# Fitting an antibody to UPF0125 protein HNR38_000361

How does an antibody grip a patch that is both greasy and charged? This site on the gammaproteobacterial UPF0125 protein HNR38_000361 mixes aromatic rings, which gain from burial, with acidic and basic side chains, which give up their water reluctantly.

Target: MQVEVAYARPDKQRIVPVKVPEGTTVLEAVKLSGITEVFPEIEPDAIDMGIFGKVVKSPSEQALREGDRIELYRPLKIDPKQARLNRARKKG

Starting antibody Fv: VH: QVQLVQSGAEVKKPGASVKVSCKASGYTFTKDGIHWVRQAPGQGLEWMGYIIHIVGLTKYNEKFRGKATMTSDTSASTAYMELSSLRSDDTAVYYCARLSDSGYSFGYWGQGTTVTVSS VL: DIVMTQSPSTLSASVGDRVTITCKASQDISKYLAWYQQKPGKAPKLLISDASTLQSGVPSRFSGSGSGTEFTLTISSLQPDDFATYFCQQYYTPDPTFGQGTKLEIK

Every structure and binding effect here is a computational prediction, not a measurement. Antibody residues carry H: or L: for the heavy or light chain and are numbered sequentially along each; unprefixed residues are the target's. Each round mutates the incumbent, the best design so far.

## Round 1: H:G33R + L:Y91R

The H:G33R + L:Y91R variant is predicted to form a far weaker complex than the starting design. Originally, H:G33 makes a backbone-to-backbone hydrogen bond with G53, and L:Y91 a backbone hydrogen bond with R65. The variant cannot be placed reliably. Arginine may crowd the close approach that glycine allows, but either mutation could be responsible.

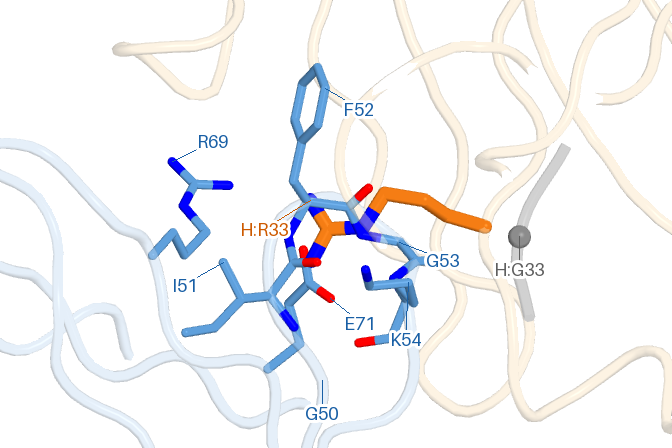
H:G33R overlaid on the earlier pose near F52, G53 and E71, with the old residue gray, the new orange and the target blue. In every panel, a dashed line is a polar contact in that particular model; only those that persist from model to model count as bonds in the text.

## Round 2: H:Y50I

The H:Y50I variant should bind less tightly than the incumbent. H:Y50 lies against F52, G53 and E71 and hydrogen-bonds to E71, whereas isoleucine only grazes F52 and G53. Hydrogen bonds from H:K31 to Y73 and H:H35 to F52 also vanish. Tyrosine's reach and hydroxyl probably both matter, and it stays.

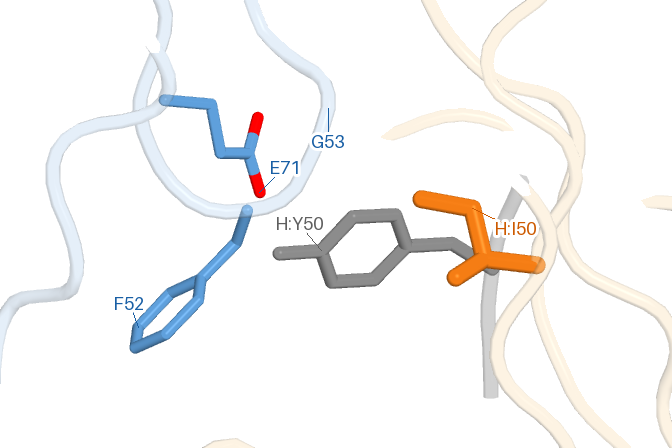
H:Y50I beside F52, G53 and E71.

## Round 3: H:H35F + H:V55W

The binder bearing H:H35F + H:V55W is expected to engage the target less tightly than the incumbent. H:F35 still touches F52 but lacks histidine's hydrogen bond to its backbone, and H:W47 loses F52. H:W55 adds Y73 to valine's R74 contact, while H:Y50 gains a hydrogen bond to R69. Disturbance around F52 may outweigh these gains, though neither mutation is tested alone.

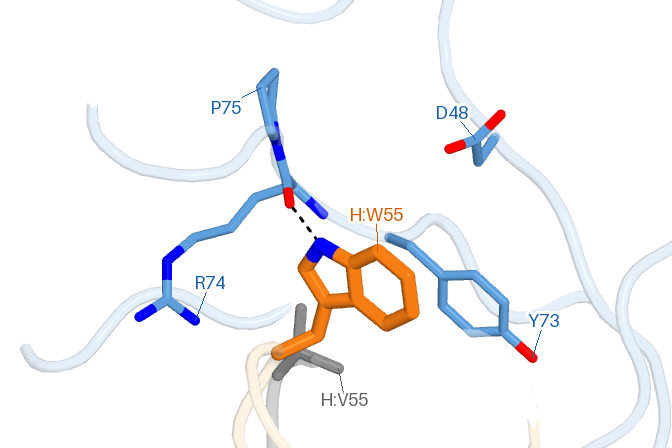
H:V55W near Y73 and R74.

## Round 4: H:V55G

With H:V55G, the modelled complex is tighter than the incumbent's. Valine rests on R74; glycine merely brushes A8, R9, P10 and R74. However, H:I54 now reaches R74 and H:L57 meets A6 and A8, although H:K31 loses its bond to Y73. Removing the side chain plausibly lets the loop settle closer. This variant becomes the incumbent.

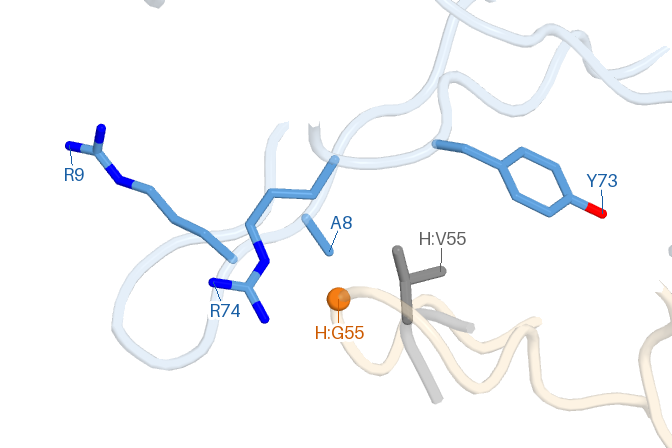
H:V55G with A8, R9, Y73 and R74.

## Round 5: H:Y50R

The H:Y50R variant should bind far less tightly than the incumbent. Arginine could in principle pair with E71, tyrosine's hydrogen-bond partner, yet no dependable binding arrangement emerges. Charge apparently cannot replace a ring that also covers F52 and G53.

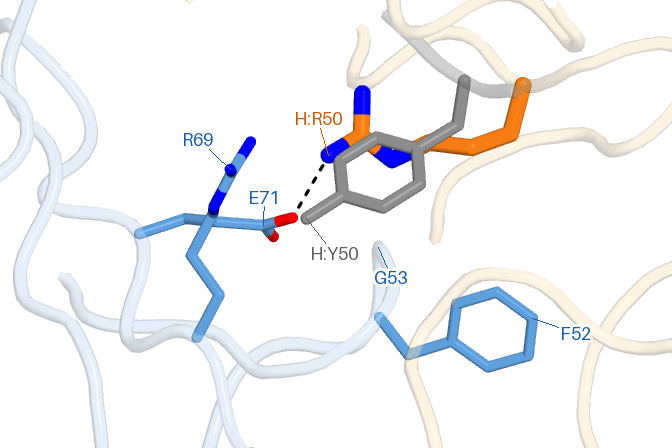
H:Y50R among F52, G53, R69 and E71.

## Round 6: H:D101P

The binder bearing H:D101P is predicted to hold the target about as tightly as the incumbent. Proline retains aspartate's backbone hydrogen bond to K54, suggesting that the side chain matters little. H:K31 regains its bond to Y73, but the incumbent stays.

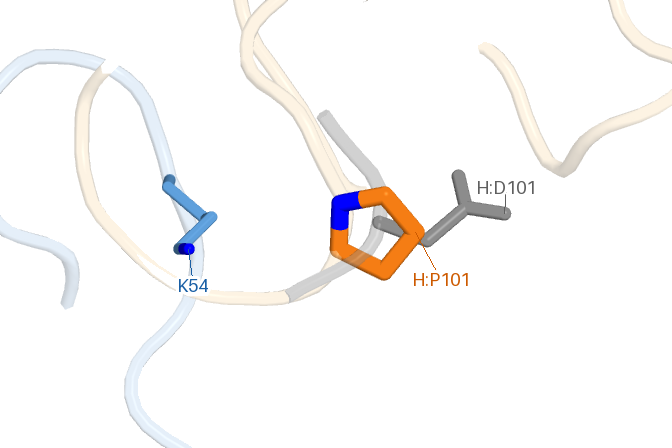
H:D101P next to K54.

## Round 7: H:G103I

The computed H:G103I complex is about as tight as the incumbent's. Glycine's backbone hydrogen bond to K54 gives way to isoleucine packing. K54 loses H:S100 and H:D101 backbone bonds and its H:Y104 contact, gains salt bridges with H:D32 and H:D101, and lies near the positive H:R98. The changes seem to cancel, and glycine remains.

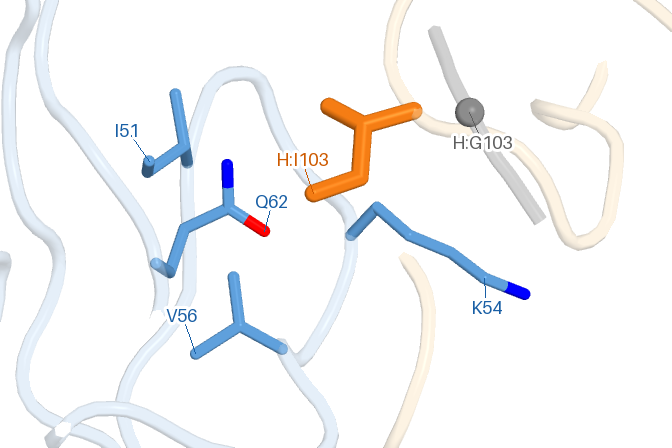
H:G103I near K54, V56 and Q62, with the old binder overlaid on the new pose.

## Round 8: H:L99I

The H:L99I variant should bind more tightly than the incumbent, and it is carried forward. Both isomers touch F52 and K54, and H:K31 recovers its backbone bond to Y73. That bond also returns in round 6 without benefit, so the contacts leave this gain unexplained.

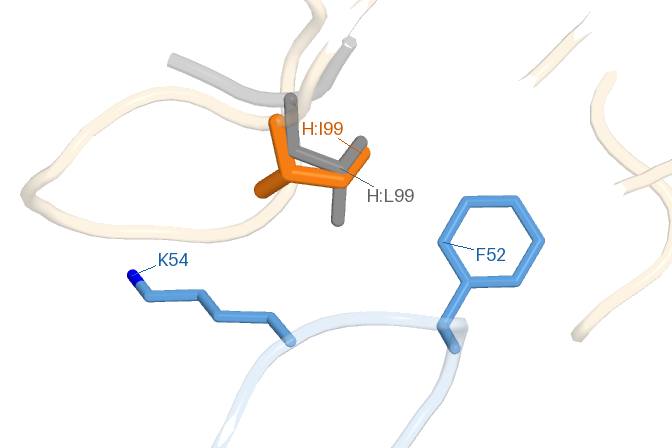
H:L99I beside F52 and K54.

## Round 9: H:S100Q

The binder bearing H:S100Q is expected to engage the target about as tightly as the incumbent. Serine and glutamine make the same backbone hydrogen bond to K54, so the longer side chain appears to add nothing. Serine stays.

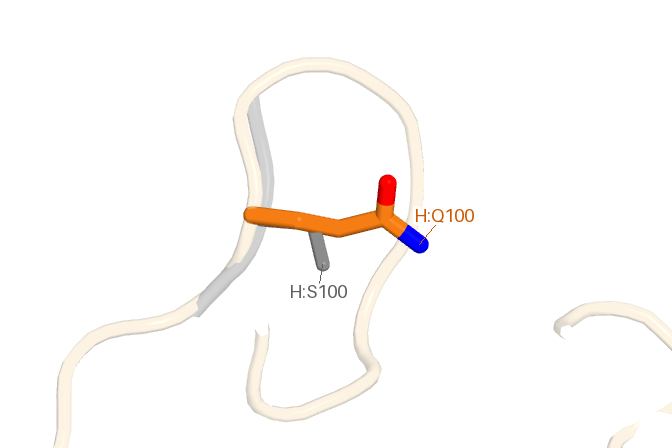
H:S100Q, with no target residue close enough to draw.

## Round 10: H:D101E

The predicted H:D101E complex roughly matches the incumbent's in strength. Glutamate preserves the backbone bond to K54, as proline does, again implying that the main chain does the work. The mutation is set aside.

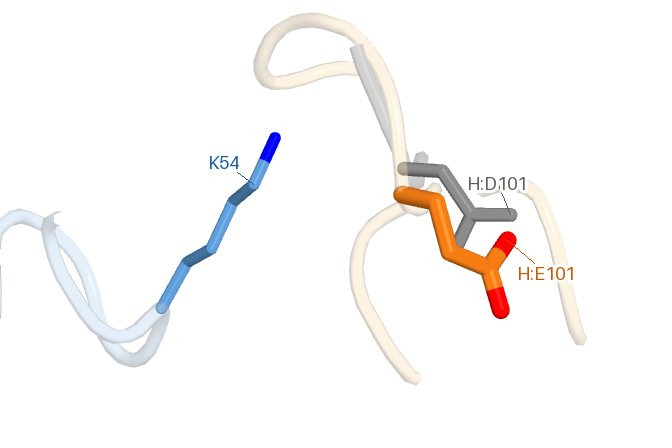
H:D101E next to K54.

## Round 11: H:K31E

The H:K31E variant should bind about as well as the incumbent. Reversing the charge removes the salt bridge to D48 but preserves the V55 contact and backbone bond to Y73. Either the bridge is worth little, or shifted packing around G53 and R65 compensates. Lysine is retained.

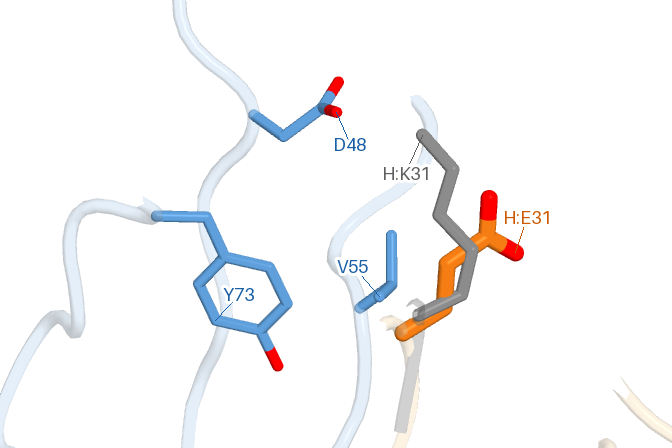
H:K31E with D48, V55 and Y73.

## Round 12: H:I52F

The binder bearing H:I52F is predicted to grip less tightly than the incumbent. Phenylalanine keeps isoleucine's contacts with G53 and Y73 but trades E71 for V55. Meanwhile H:L57 loses A6, H:K59 loses R69, and H:K31 loses its bond to Y73. The larger ring may nudge its neighbors out of position.

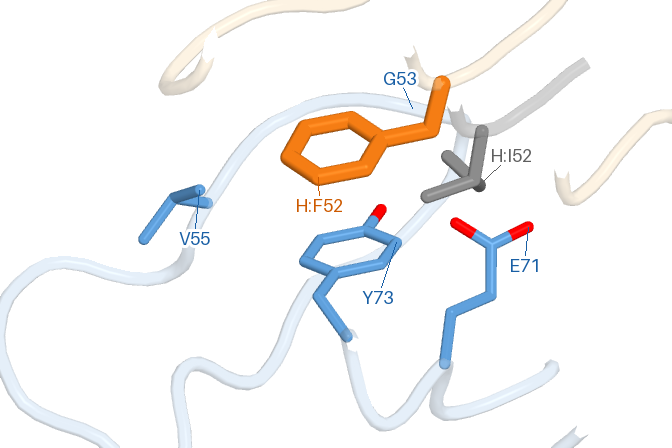
H:I52F among G53, V55, E71 and Y73.

## Round 13: H:I99L + L:P96L

With H:I99L + L:P96L, the modelled complex is far weaker than the incumbent's. H:I99L undoes round 8, keeping the F52 and K54 contacts while H:K31 loses its Y73 bond. Unlike proline, L:L96 has no stable hold on F52, and H:W47 and H:F106 also lose that residue, although L:P94 picks it up. The reversal probably explains part of the drop, and a disrupted F52 pocket the rest.

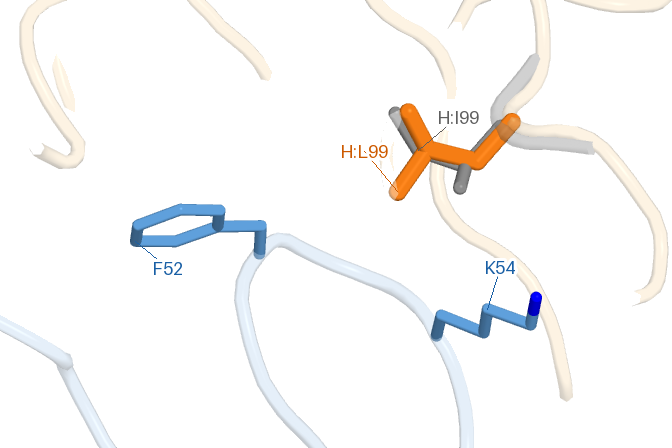
H:I99L beside F52 and K54, with the old binder overlaid on the new pose.

## Round 14: H:Y104F

The H:Y104F variant should bind less tightly than the incumbent. Removing the hydroxyl eliminates a hydrogen bond to Q62. The ring keeps I51 and F52 but exchanges K54 for R65, which L:Y32 stops touching. The hydroxyl may help position the ring, and tyrosine stays.

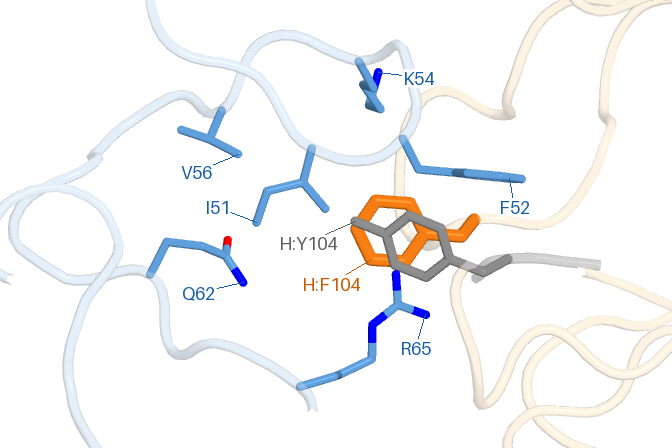
H:Y104F near I51, F52, K54, Q62 and R65.

## Round 15: H:G33Q + H:Y50H

The binder bearing H:G33Q + H:Y50H is expected to engage the target far less tightly than the incumbent. The original pair supplies a backbone bond to G53, packing against F52 and E71, and a hydrogen bond to E71. The variant has no trustworthy placement. Crowding by glutamine and histidine's shorter reach are both plausible causes.

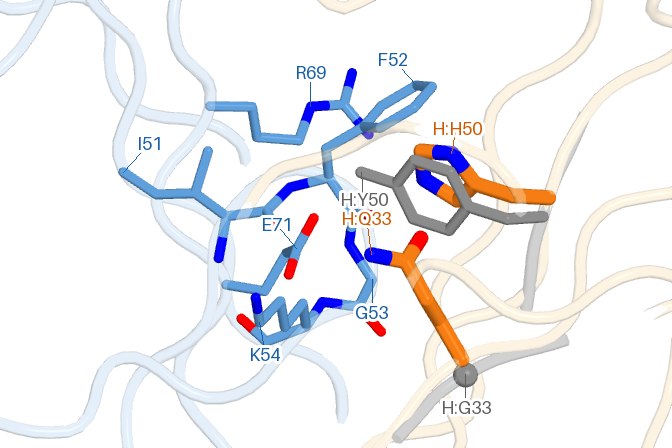
H:G33Q + H:Y50H overlaid on the earlier pose near F52, G53 and E71.

## Round 16: H:D32Y + L:P94R

The H:D32Y + L:P94R variant is predicted to form a tighter complex than the incumbent, and replaces it. H:D32 only skims the target, whereas H:Y32 leans on K54. L:P94 touches G67, whereas L:R94 meets F52 and forms a salt bridge with D68, despite the positive R65 nearby.

Elsewhere, H:K31 switches its backbone bond from Y73 to V55, L:Y92 gains one to R65, H:Y50 takes over G53 from H:I52, and H:Y104 loses its Q62 bond. Added packing and charge pairing could both help, but the credit cannot be divided.

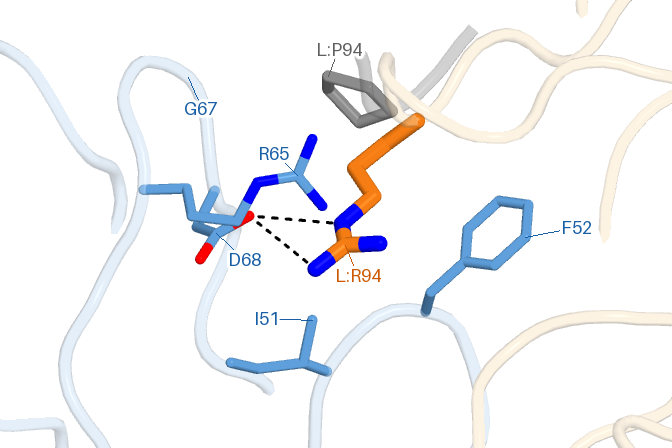
L:P94R with F52, R65, G67 and D68.

## Round 17: L:P96W

The L:P96W variant should bind far less tightly than the incumbent. Tryptophan touches F52 as proline does, but H:H35, H:W47 and H:F106 all lose their packing against it. As with leucine, extra bulk here seems to spoil a shared pocket.

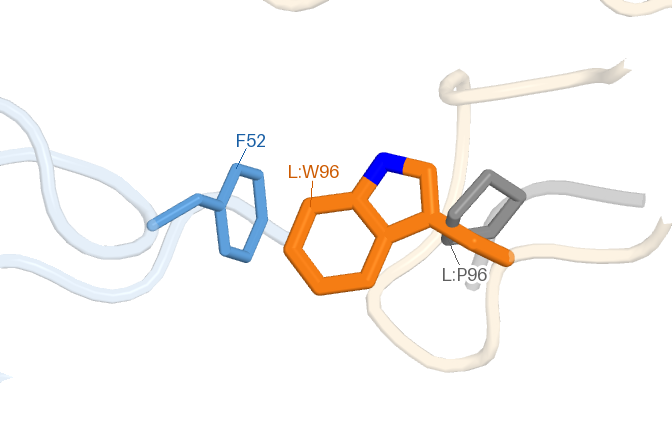
L:P96W beside F52.

## Round 18: L:Y32W

The binder bearing L:Y32W is predicted to hold on about as tightly as the incumbent. Either ring rests against R65, so tyrosine's aromatic face appears sufficient, and it is kept.

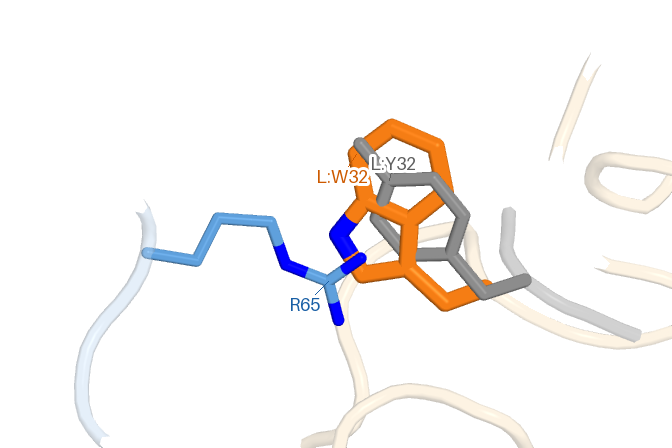
L:Y32W beside R65.

## What this target wants

The best design is the round 16 variant, carrying H:D32Y + H:V55G + H:L99I + L:P94R. It is predicted to bind far more tightly than the start, with a confidently modelled interface.

Final Fv: VH: QVQLVQSGAEVKKPGASVKVSCKASGYTFTKYGIHWVRQAPGQGLEWMGYIIHIGGLTKYNEKFRGKATMTSDTSASTAYMELSSLRSDDTAVYYCARISDSGYSFGYWGQGTTVTVSS VL: DIVMTQSPSTLSASVGDRVTITCKASQDISKYLAWYQQKPGKAPKLLISDASTLQSGVPSRFSGSGSGTEFTLTISSLQPDDFATYFCQQYYTRDPTFGQGTKLEIK

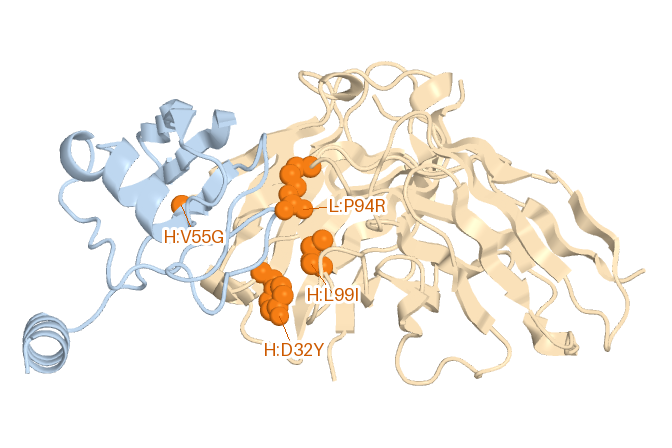
The final complex, with the target pale blue, the binder pale orange and side chains that differ from the start as orange spheres.

The predictions favor a snug pocket around F52, lined by H:H35, H:W47, H:Y50, H:I99, H:Y104, H:F106, L:R94 and L:P96. They prefer tyrosine at H:50 and H:104, isoleucine over leucine at H:99, and compact proline at L:96. Glycine looks safest at H:33, against the G53 backbone, although its replacements are only tested in pairs.

K54 is held largely by backbone bonds from H:S100, H:D101 and H:G103, where the side chains tried make little difference. Glycine is favored at H:55, apparently letting its hydrophobic neighbors reach the target. Aromatic H:Y32 by K54 and positive L:R94 by D68 are favored as a pair.

The mutations to avoid, by these predictions, are those that add bulk at L:96 or H:52, remove the H:Y104 hydroxyl, or trade the H:Y50 ring for an aliphatic or positively charged side chain.